# Side Chains at the Interface of a Universal Stress Protein Binder

The target is a universal stress protein from Actinomycetota (the sequence may be one domain of it).

Target sequence: MSSSPSGNTVIAAVDFSDHGEQIVREALLLARAAGSSLHLVHVAAGEPVLAGYDKEDISSFTRSARAGELTDEHRKVRELAETLTDTTGVDVHPLVIMGPASETLLTAIEELNASHIVLGTHGHGGMHHLMFGSVAQELVRRSNVPVLLVPVVKR

Starting minibinder, 90 residues: MKRLKFLFQLLLNNLFNDDDDPLSKIKSNLDEILNNISLMEKLIDILMKKVMESDDDDDDDEKKKKRKKKLKKQYSKLKKEFEKYKKEQQ

A model of the two together, with the target as the first chain:
């Protein structure tokens, strides 16, 4: 068995809602208790939310616009990870991954050798954003590691 | 293909974790790159060079040494998955 705490990790699925602070807080508690690192995983959309444009022009334009959005998303996750590492001492790693939310998170559990995954019971809502109801249900059904569901609570 | 796409993104994320924009540009074009074995080979070559470039900053400590070992493991896993995928396409 490796003596390094970074041999296992806790995954926190973050979406930058007000809900995200609670998800991160709970994930940090688990990482500390396990003596492990924490990965802040944001599953990003593949293309910007656009409607009504020609596909040819959209593919070139949306890739440029999406690159800008990804830069912002990566910076947000990186800055949060740096702040948490500095203030808590837990080794917090940022990760932005494009893909379908459930499949991406399940793959992350395997590839990062996660001991736990933490996510909210609800997302931002809307049909263009995944409802955490369905993602949470998929993770509970399919995860081979403990799933911690954080309810939507105002603080 | 989803594992391969994930492994590409994981390594990209760990190699380009500062303000440099090539990460976001590559990620935003990733689906197009992954539809072309020749482009995937070029990306893998870029990633390999980047992994080896990080060896040049070796004066420091155990933390840098652990990071380099992790990057090389991730690259090796990516390369193995890519070779498996390439075989399936022949």
């Amino acid at each position: 068995m490796s003596s390094s705490p970074s041999g296992n990790t806790v995954i926190a699925a973050v979406d930058f809602s007000d809900h995200g602070e609670q998800i991160v807080r709970e994930a940090l508690l688990l990482a500390r208790a396990a003596g492990s690192s924490l990965h802040l995983v944001h599953v990003a959309a593949g293309e910007p939310v656009l409607a009504g444009y020609d596909k040819e022009d959209i593919s070139s334009f949306t890739r440029s616009a999406r690159a800008g959005e990804l830069t912002d998303e990566h910076r947000k996750v990186r800055e949060l990870a740096e702040t948490l590492t500095d203030t808590t001492g837990v080794d917090v790693h940022p990760l932005v991954i494009m893909g379908p939310a459930s499949e991406t998170l399940l793959t992350a559990i395997e590839e990062l050798n996660a001991s736990h995954i933490v996510l909210g019971t609800h997302g931002h809502g809307g049909m263009h954003h995944l409802m955490f109801g369905s993602v949470a249900q998929e993770l509970v059904r399919r995860s081979n590691v403990p799933v911690l569901l954080v309810p939507v609570v105002k603080r | 293909m989803k594992r391969l796409k994930f492994l590409f993104q994981l390594l990209l994320n760990n190699l380009f974790n500062d303000d440099d924009d090539p990460l976001s540009k590559i990620k935003s074009n990733l689906d197009e790159i992954l539809n072309n074995i020749s482009l995937m080979e070029k990306l893998i070559d870029i990633l390999m060079k980047k992994v080896m470039e990080s060896d040049d900053d070796d004066d420091d400590d155990e933390k840098k040494k652990k990071r380099k070992k992790k990057l090389k493991k991730q690259y090796s896993k990516l390369k193995k998955e890519f070779e498996k995928y390439k075989k399936e396409q022949q």

Nothing here was measured at the bench: the structures and the effects on binding are all computed predictions.

## Polar positions on helices 2 and 1

The first mutant, N29S, changes a residue on the binder's helix 2. Given N29S, the model would expect binding that is essentially unaltered, so the starting design remains the incumbent. Asn29 hydrogen-bonds to the target's Arg63, which sits on a helix, and Ser29 does the same. Both side chains are small and polar, which probably explains why the swap costs nothing in the prediction.

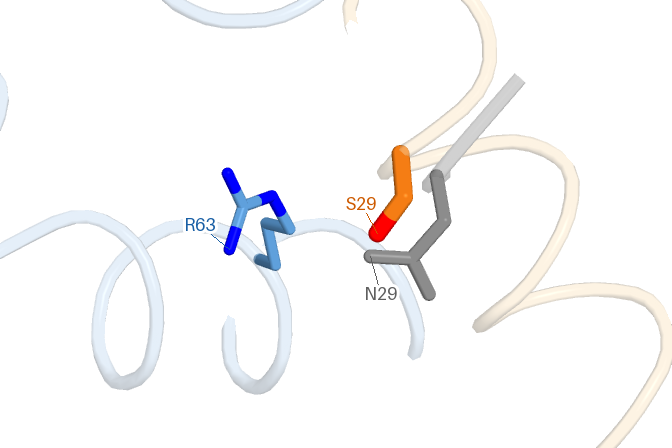
Close-up of N29S, with the old side chain in gray, the new one in orange and the target's Arg63 in blue. These views use one predicted model apiece and draw its polar contacts as dashes; the text follows the consensus of the predictions, so the two can differ.

Next comes Q9E, on the binder's helix 1. In terms of predicted binding, Q9E is a large step backward from the incumbent, which stays in place. Gln9 lies against the target's Ile97 and Met98, on a strand, and its side chain hydrogen-bonds to the backbone of Met98. Glu9 keeps that hydrogen bond and the contact with Ile97 but no longer rests against Met98. Nearby, the binder's Lys5 gains a hydrogen bond to the Met98 backbone and Phe6 gains a contact with the target's Leu95. These modest shifts do not account for so large a loss; the new negative charge beside a greasy strand may be part of it.

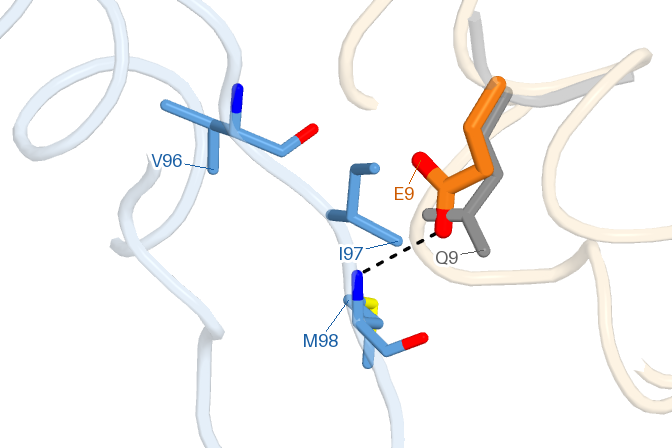
Close-up of Q9E beside the target's Val96, Ile97 and Met98.

N29T returns to position 29. Against the incumbent, the N29T variant ties on predicted affinity and is not carried forward. Thr29 touches the target's Arg63 but does not form the hydrogen bond that Asn29 makes. Since the prediction hardly moves, that hydrogen bond is probably worth little here.

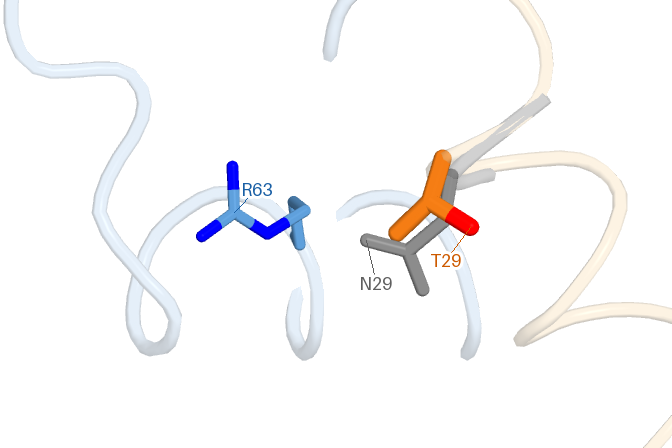
Close-up of N29T beside the target's Arg63.

## Positions 28 and 6

S28V replaces a small polar residue on the binder's helix 2 with a branched, greasy one. In terms of binding the target, S28V presumably makes the binder superior to the incumbent, and it becomes the new incumbent. Ser28 rests against the target's Arg63 and Ala67. Val28 keeps Ala67, exchanges Arg63 for Arg66, and reaches Met98 on the strand, while the binder's Lys27 gains a contact with the target's Leu70. The likely reason is that valine offers more nonpolar surface to Ala67 and Met98 than serine can.

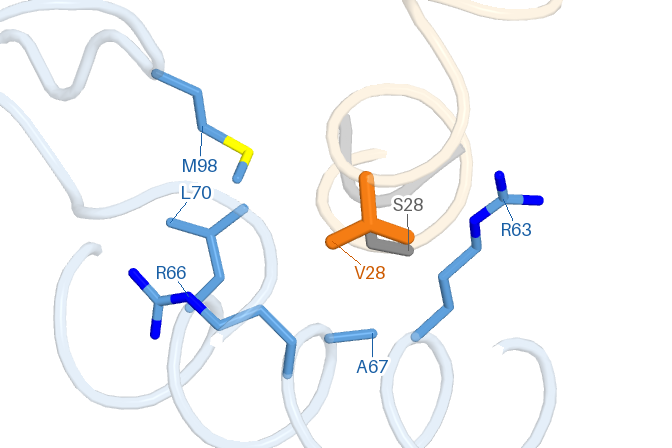
Close-up of S28V beside the target's Arg63, Arg66, Ala67, Leu70 and Met98.

F6S trims a large aromatic residue on helix 1 to a small polar one. F6S is likely, relative to the incumbent, to be strongly detrimental to binding the target, so Val28 with Phe6 stays. In the incumbent, Phe6 lies against the target's Ile97 on the strand and Thr107, Ala108 and Glu111 on a helix. With Ser6 the model no longer settles on a trustworthy placement of the binder, so there are no new contacts to read. Serine is probably too small and too polar to replace what the ring covers.

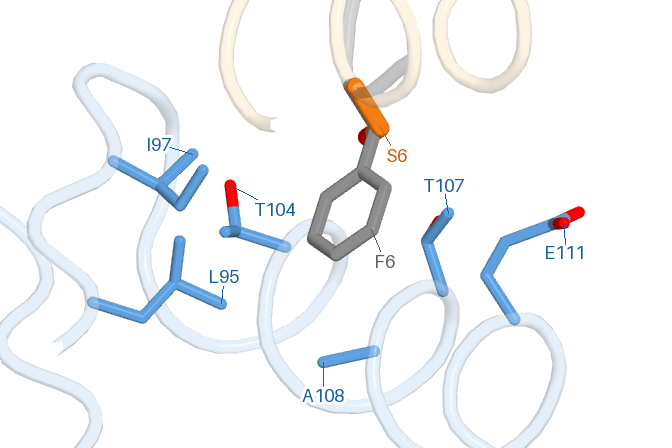
Close-up of F6S, the variant laid onto the earlier design's pose, with the target's Leu95, Ile97, Thr104, Thr107, Ala108 and Glu111.

V28A shortens the new valine. Given V28A, the model would expect binding that is diminished, and Val28 is kept. Ala28 still touches the target's Ala67, but it meets Arg63 in place of Arg66 and loses Met98. The binder's Lys27 also gives up its contact with the target's Leu70, while Asn29 gains one with Arg63. Alanine is nonpolar too, so the shortfall suggests that the size of the side chain matters here.

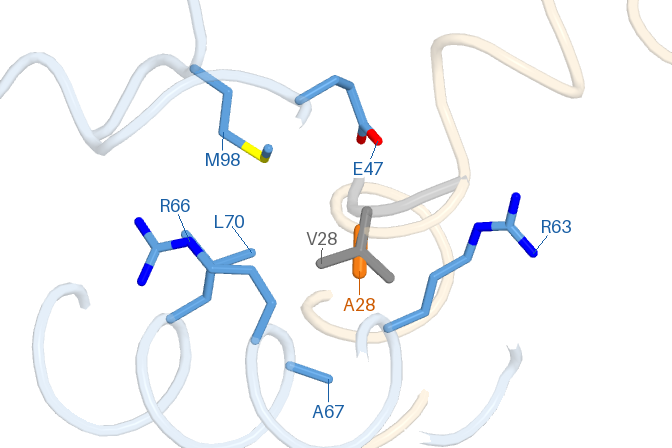
Close-up of V28A beside the target's Glu47, Arg63, Arg66, Ala67, Leu70 and Met98.

## Along helix 1 and the start of helix 2

L7F puts a bulkier, aromatic side chain next to Phe6 on the binder's helix 1. In terms of predicted binding, L7F is a large step backward from the incumbent, which does not change. Leu7 rests against the target's Glu111, and so does Phe7. The differences lie around it: the binder's Arg3 loses its close packing with Glu111, Asn13 loses a hydrogen bond to the backbone of the target's Pro94, and Asp19 gains a contact with Arg75. The extra bulk may be disturbing its neighbors, though these contacts explain the size of the drop only in part.

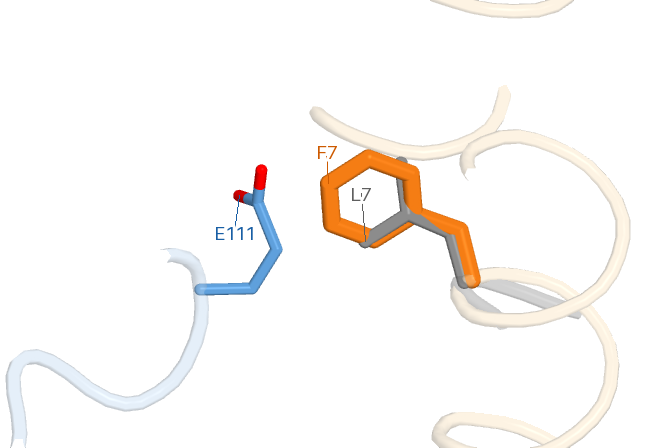
Close-up of L7F beside the target's Glu111.

L23N turns a greasy residue near the start of helix 2 into a polar one. Against the incumbent, the L23N variant loses heavily on predicted affinity, and Leu23 stays. Leu23 lies against the target's His74. In the mutant the whole binder is placed differently, and Asn23 ends up beside Arg63 instead. Losing a nonpolar side chain at this spot probably weakens the original placement.

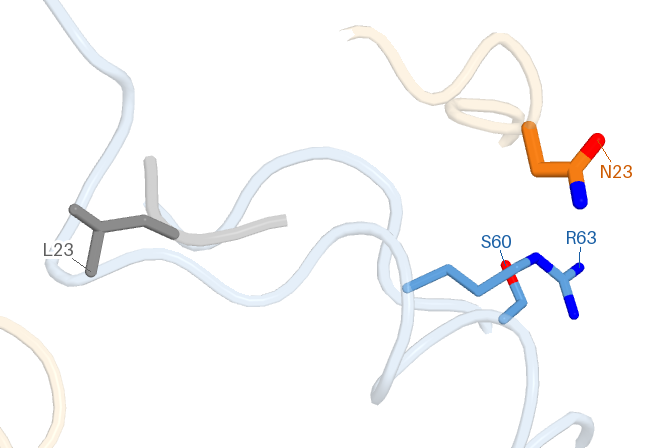
Close-up of L23N, the old binder laid onto the new pose, with the target's Ser60 and Arg63.

F6Y keeps the aromatic ring at position 6 and adds a hydroxyl group. In terms of binding the target, F6Y presumably makes the binder far inferior to the incumbent, which is retained. Tyr6 touches the same target residues as Phe6: Ile97, Thr107, Ala108 and Glu111. What changes is nearby: the binder's Leu7 loses Glu111, Leu10 loses Leu112 and Lys27 loses His74. The added polar group is probably poorly accommodated, even though the ring keeps its partners.

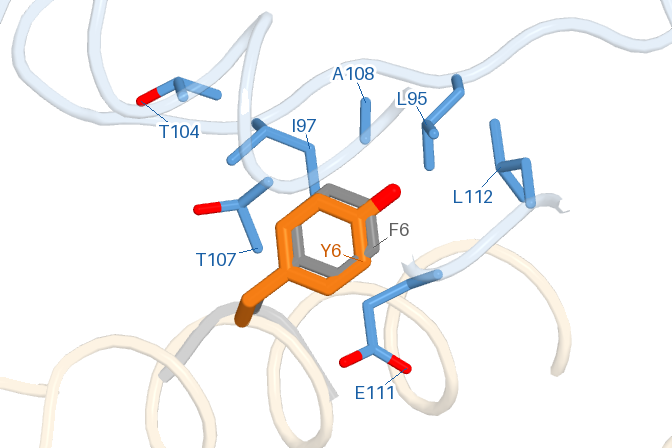
Close-up of F6Y beside the target's Leu95, Ile97, Thr104, Thr107, Ala108, Glu111 and Leu112.

F6Q tries a flexible, polar side chain at the same place. F6Q is likely, relative to the incumbent, to be strongly detrimental to binding the target, and Phe6 stays. Again the model gives no dependable placement, so the mutant's contacts cannot be compared with those of Phe6. An uncharged polar chain is probably a poor stand-in for a ring that lies against Ile97 and Ala108.

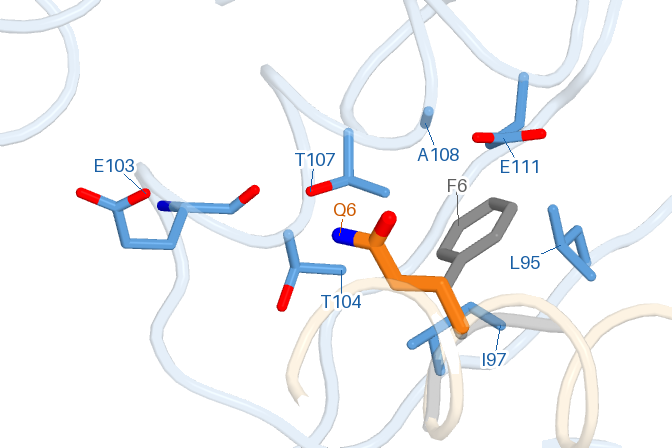
Close-up of F6Q, the variant laid onto the earlier design's pose, with the target's Leu95, Ile97, Glu103, Thr104, Thr107, Ala108 and Glu111.

## From the Thr71 side to the acidic edge

S24F places a large ring on the binder's helix 2, where a small serine stood. Given S24F, the model would expect binding that is diminished, so the incumbent keeps Ser24. Ser24 touches the target's Ala67 and Leu70 and hydrogen-bonds to both the side chain and the backbone of Thr71. Phe24 has neither hydrogen bond; it lies against Leu70, Thr71 and His74. The binder's Leu23 and Lys27 lose their contacts with His74, while Asn13 gains a hydrogen bond to it. The ring is probably too bulky here and displaces its neighbors from the histidine.

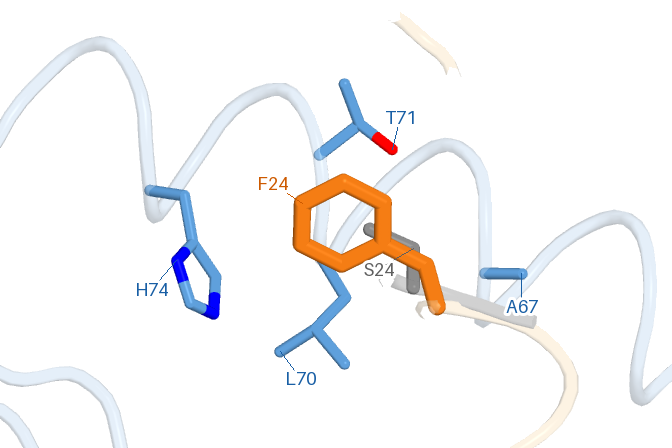
Close-up of S24F beside the target's Ala67, Leu70, Thr71 and His74.

F6L asks whether a greasy side chain without a ring will do at position 6. In terms of predicted binding, F6L is a large step backward from the incumbent, which stands. The model finds no reliable placement for this mutant either. Leucine is as nonpolar as the site could ask for, so the missing piece is probably the breadth of the aromatic ring.

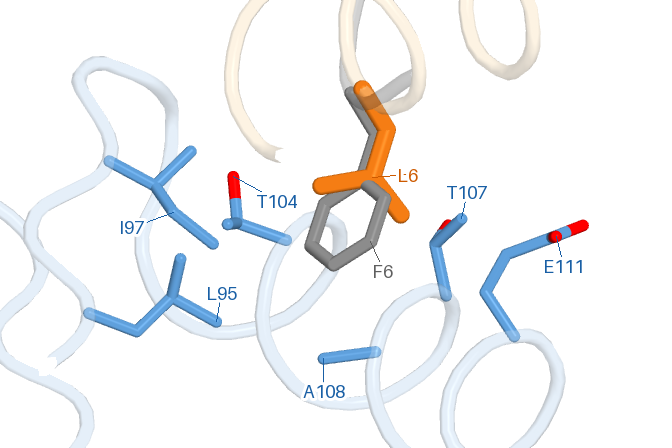
Close-up of F6L beside the target's Leu95, Ile97, Thr104, Thr107, Ala108 and Glu111.

R3E reverses a charge near the start of the binder's helix 1. Against the incumbent, the R3E variant loses on predicted affinity, and Arg3 is kept. Arg3 lies against the target's Glu111 and forms a salt bridge with it. Glu3 loses both and sits near Glu110, another negative charge. Repulsion in place of attraction is the likely reason.

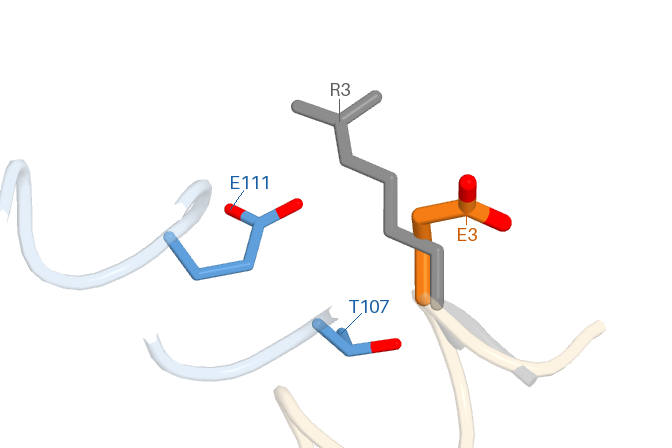
Close-up of R3E beside the target's Thr107 and Glu111.

L39K changes a residue on helix 3 that has no steady contact with the target. In terms of binding the target, L39K presumably leaves the binder on par with the incumbent, which is not replaced. Lys39 makes no steady contact either. The one recorded change is elsewhere, where the binder's Asn13 loses its hydrogen bond to the backbone of the target's Pro94. A position this far from the target probably has little direct say in binding.

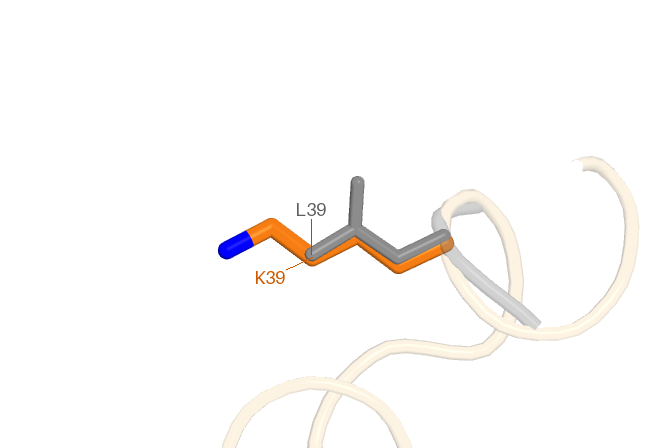
Close-up of L39K, where no target residue is close enough to be drawn.

F6K brings a positive charge to position 6. F6K is likely, relative to the incumbent, to be strongly detrimental to binding the target, and Phe6 remains. As with serine, glutamine and leucine, the model cannot place the binder with any assurance. Glu111 is close by, but a possible charge partner evidently does not make up for the lost ring in the prediction.

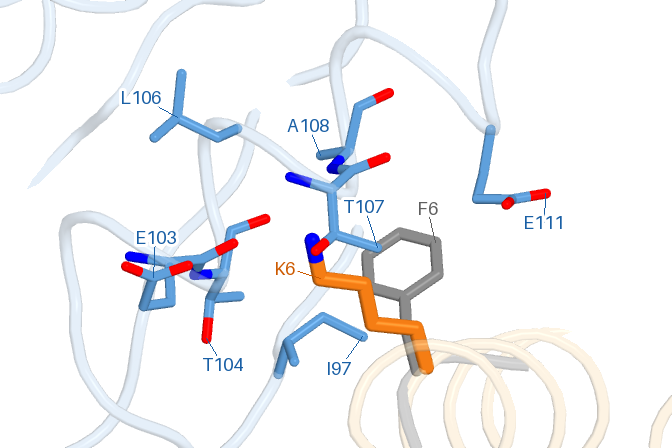
Close-up of F6K, the variant laid onto the earlier design's pose, with the target's Ile97, Glu103, Thr104, Leu106, Thr107, Ala108 and Glu111.

## The loop and the inner face of helix 2

D19M removes a negative charge from the loop between the binder's first two helices. Given D19M, the model would expect binding that is diminished, so Asp19 stays. Asp19 forms salt bridges with the target's Arg75 and Arg78. Met19 makes neither and rests against His74 instead. Opposite charges suit this pair of arginines, and a nonpolar contact is probably not an equal exchange.

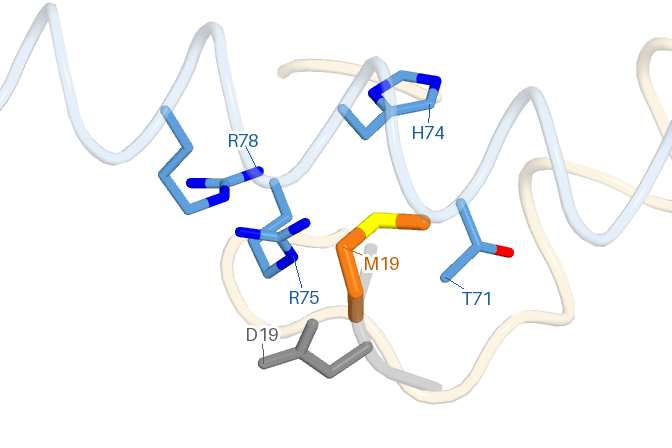
Close-up of D19M beside the target's Thr71, His74, Arg75 and Arg78.

K27Q swaps a charged side chain on helix 2 for a neutral, polar one. In terms of predicted binding, K27Q is an improvement over the incumbent, and it is carried forward together with Val28. Lys27 touches the target's Leu70 and His74 and hydrogen-bonds to His74 and to the backbone of Val96. Gln27 keeps both hydrogen bonds and the contact with Leu70, and it gains Met98 while no longer packing against His74. Elsewhere, the binder loses Asn13's hydrogen bond to the Pro94 backbone and Glu32's salt bridge with Arg63. Glutamine probably suits the spot because it can hydrogen-bond without placing a charge beside Leu70 and Met98.

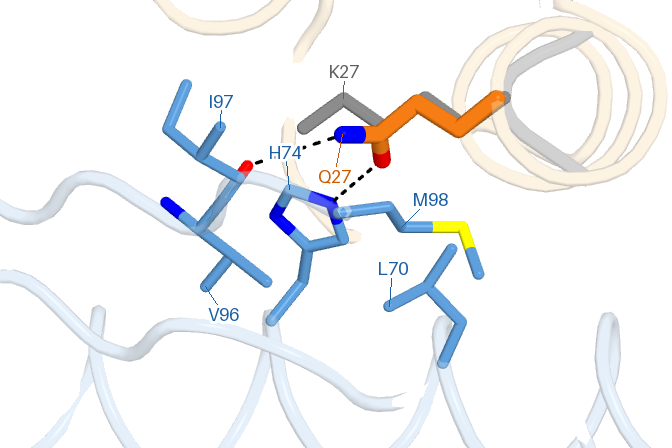
Close-up of K27Q beside the target's Leu70, His74, Val96, Ile97 and Met98.

S24A strips the hydroxyl group from Ser24. Against the incumbent, the S24A variant ties on predicted affinity, so the incumbent is unchanged. Ala24 still touches the target's Ala67, Leu70 and Thr71 but has lost both hydrogen bonds to Thr71. The binder's Asp19 gains a contact with Thr71, and Glu32 regains its salt bridge with Arg63. These gains may offset the loss, or the hydrogen bonds may matter little.

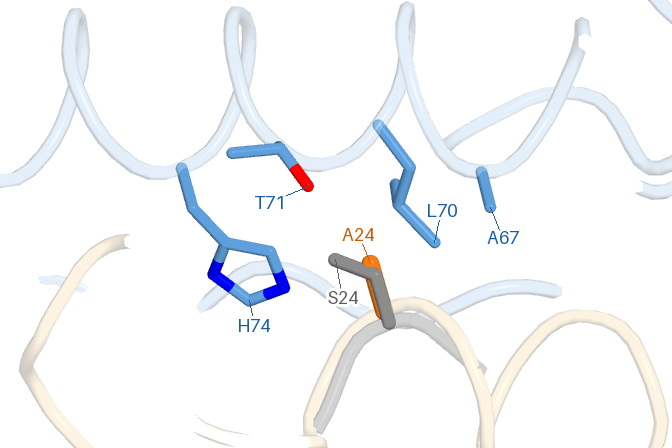
Close-up of S24A beside the target's Ala67, Leu70, Thr71 and His74.

## The overall best and what this target wants

The best design overall is S28V/K27Q, predicted to bind far better than the starting design.

Final sequence: MKRLKFLFQLLLNNLFNDDDDPLSKIQVNLDEILNNISLMEKLIDILMKKVMESDDDDDDDEKKKKRKKKLKKQYSKLKKEFEKYKKEQQ

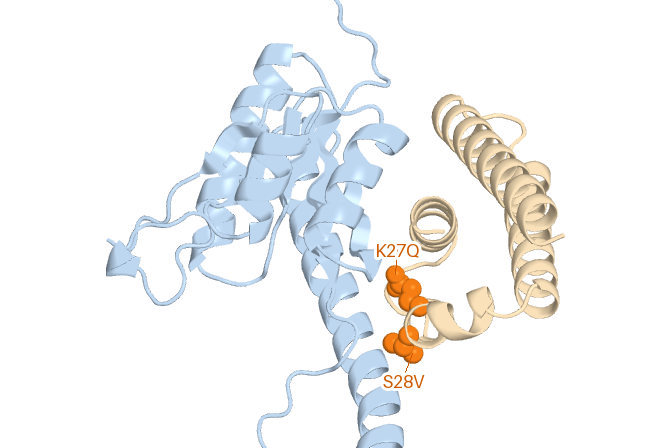
The whole final complex, with the target in pale blue, the binder in pale orange and the side chains that differ from the start as orange spheres.

The predictions most clearly favor phenylalanine at position 6 of the binder, against the target's Ile97, Thr104, Thr107, Ala108 and Glu111. Small, polar, charged, ringless and hydroxylated replacements are all expected to be far worse, so both the ring and its greasy character seem to count.

On helix 2, position 28 favors a nonpolar side chain with some size, facing Ala67 and Met98; valine is predicted to beat both serine and alanine. Position 27 favors a neutral side chain that can hydrogen-bond to His74 and the Val96 backbone. That edit was tried only with Val28 in place, so its value alone is unknown. Position 24 should stay small: serine and alanine are predicted to be equal, while phenylalanine is worse. Leucine is the better choice at 23 than asparagine, and at 7 than phenylalanine.

Charge should complement the target at the edges, with a positive residue at 3 facing Glu111 and a negative one at 19 facing Arg75 and Arg78. Glutamine at 9 should not become glutamate, although the contacts only partly show why. Positions 29 and 39 tolerated the few edits tried, which leaves them open for other needs. Above all, the predictions advise against disturbing Phe6, crowding its neighbors, or reversing a charge that already has a partner.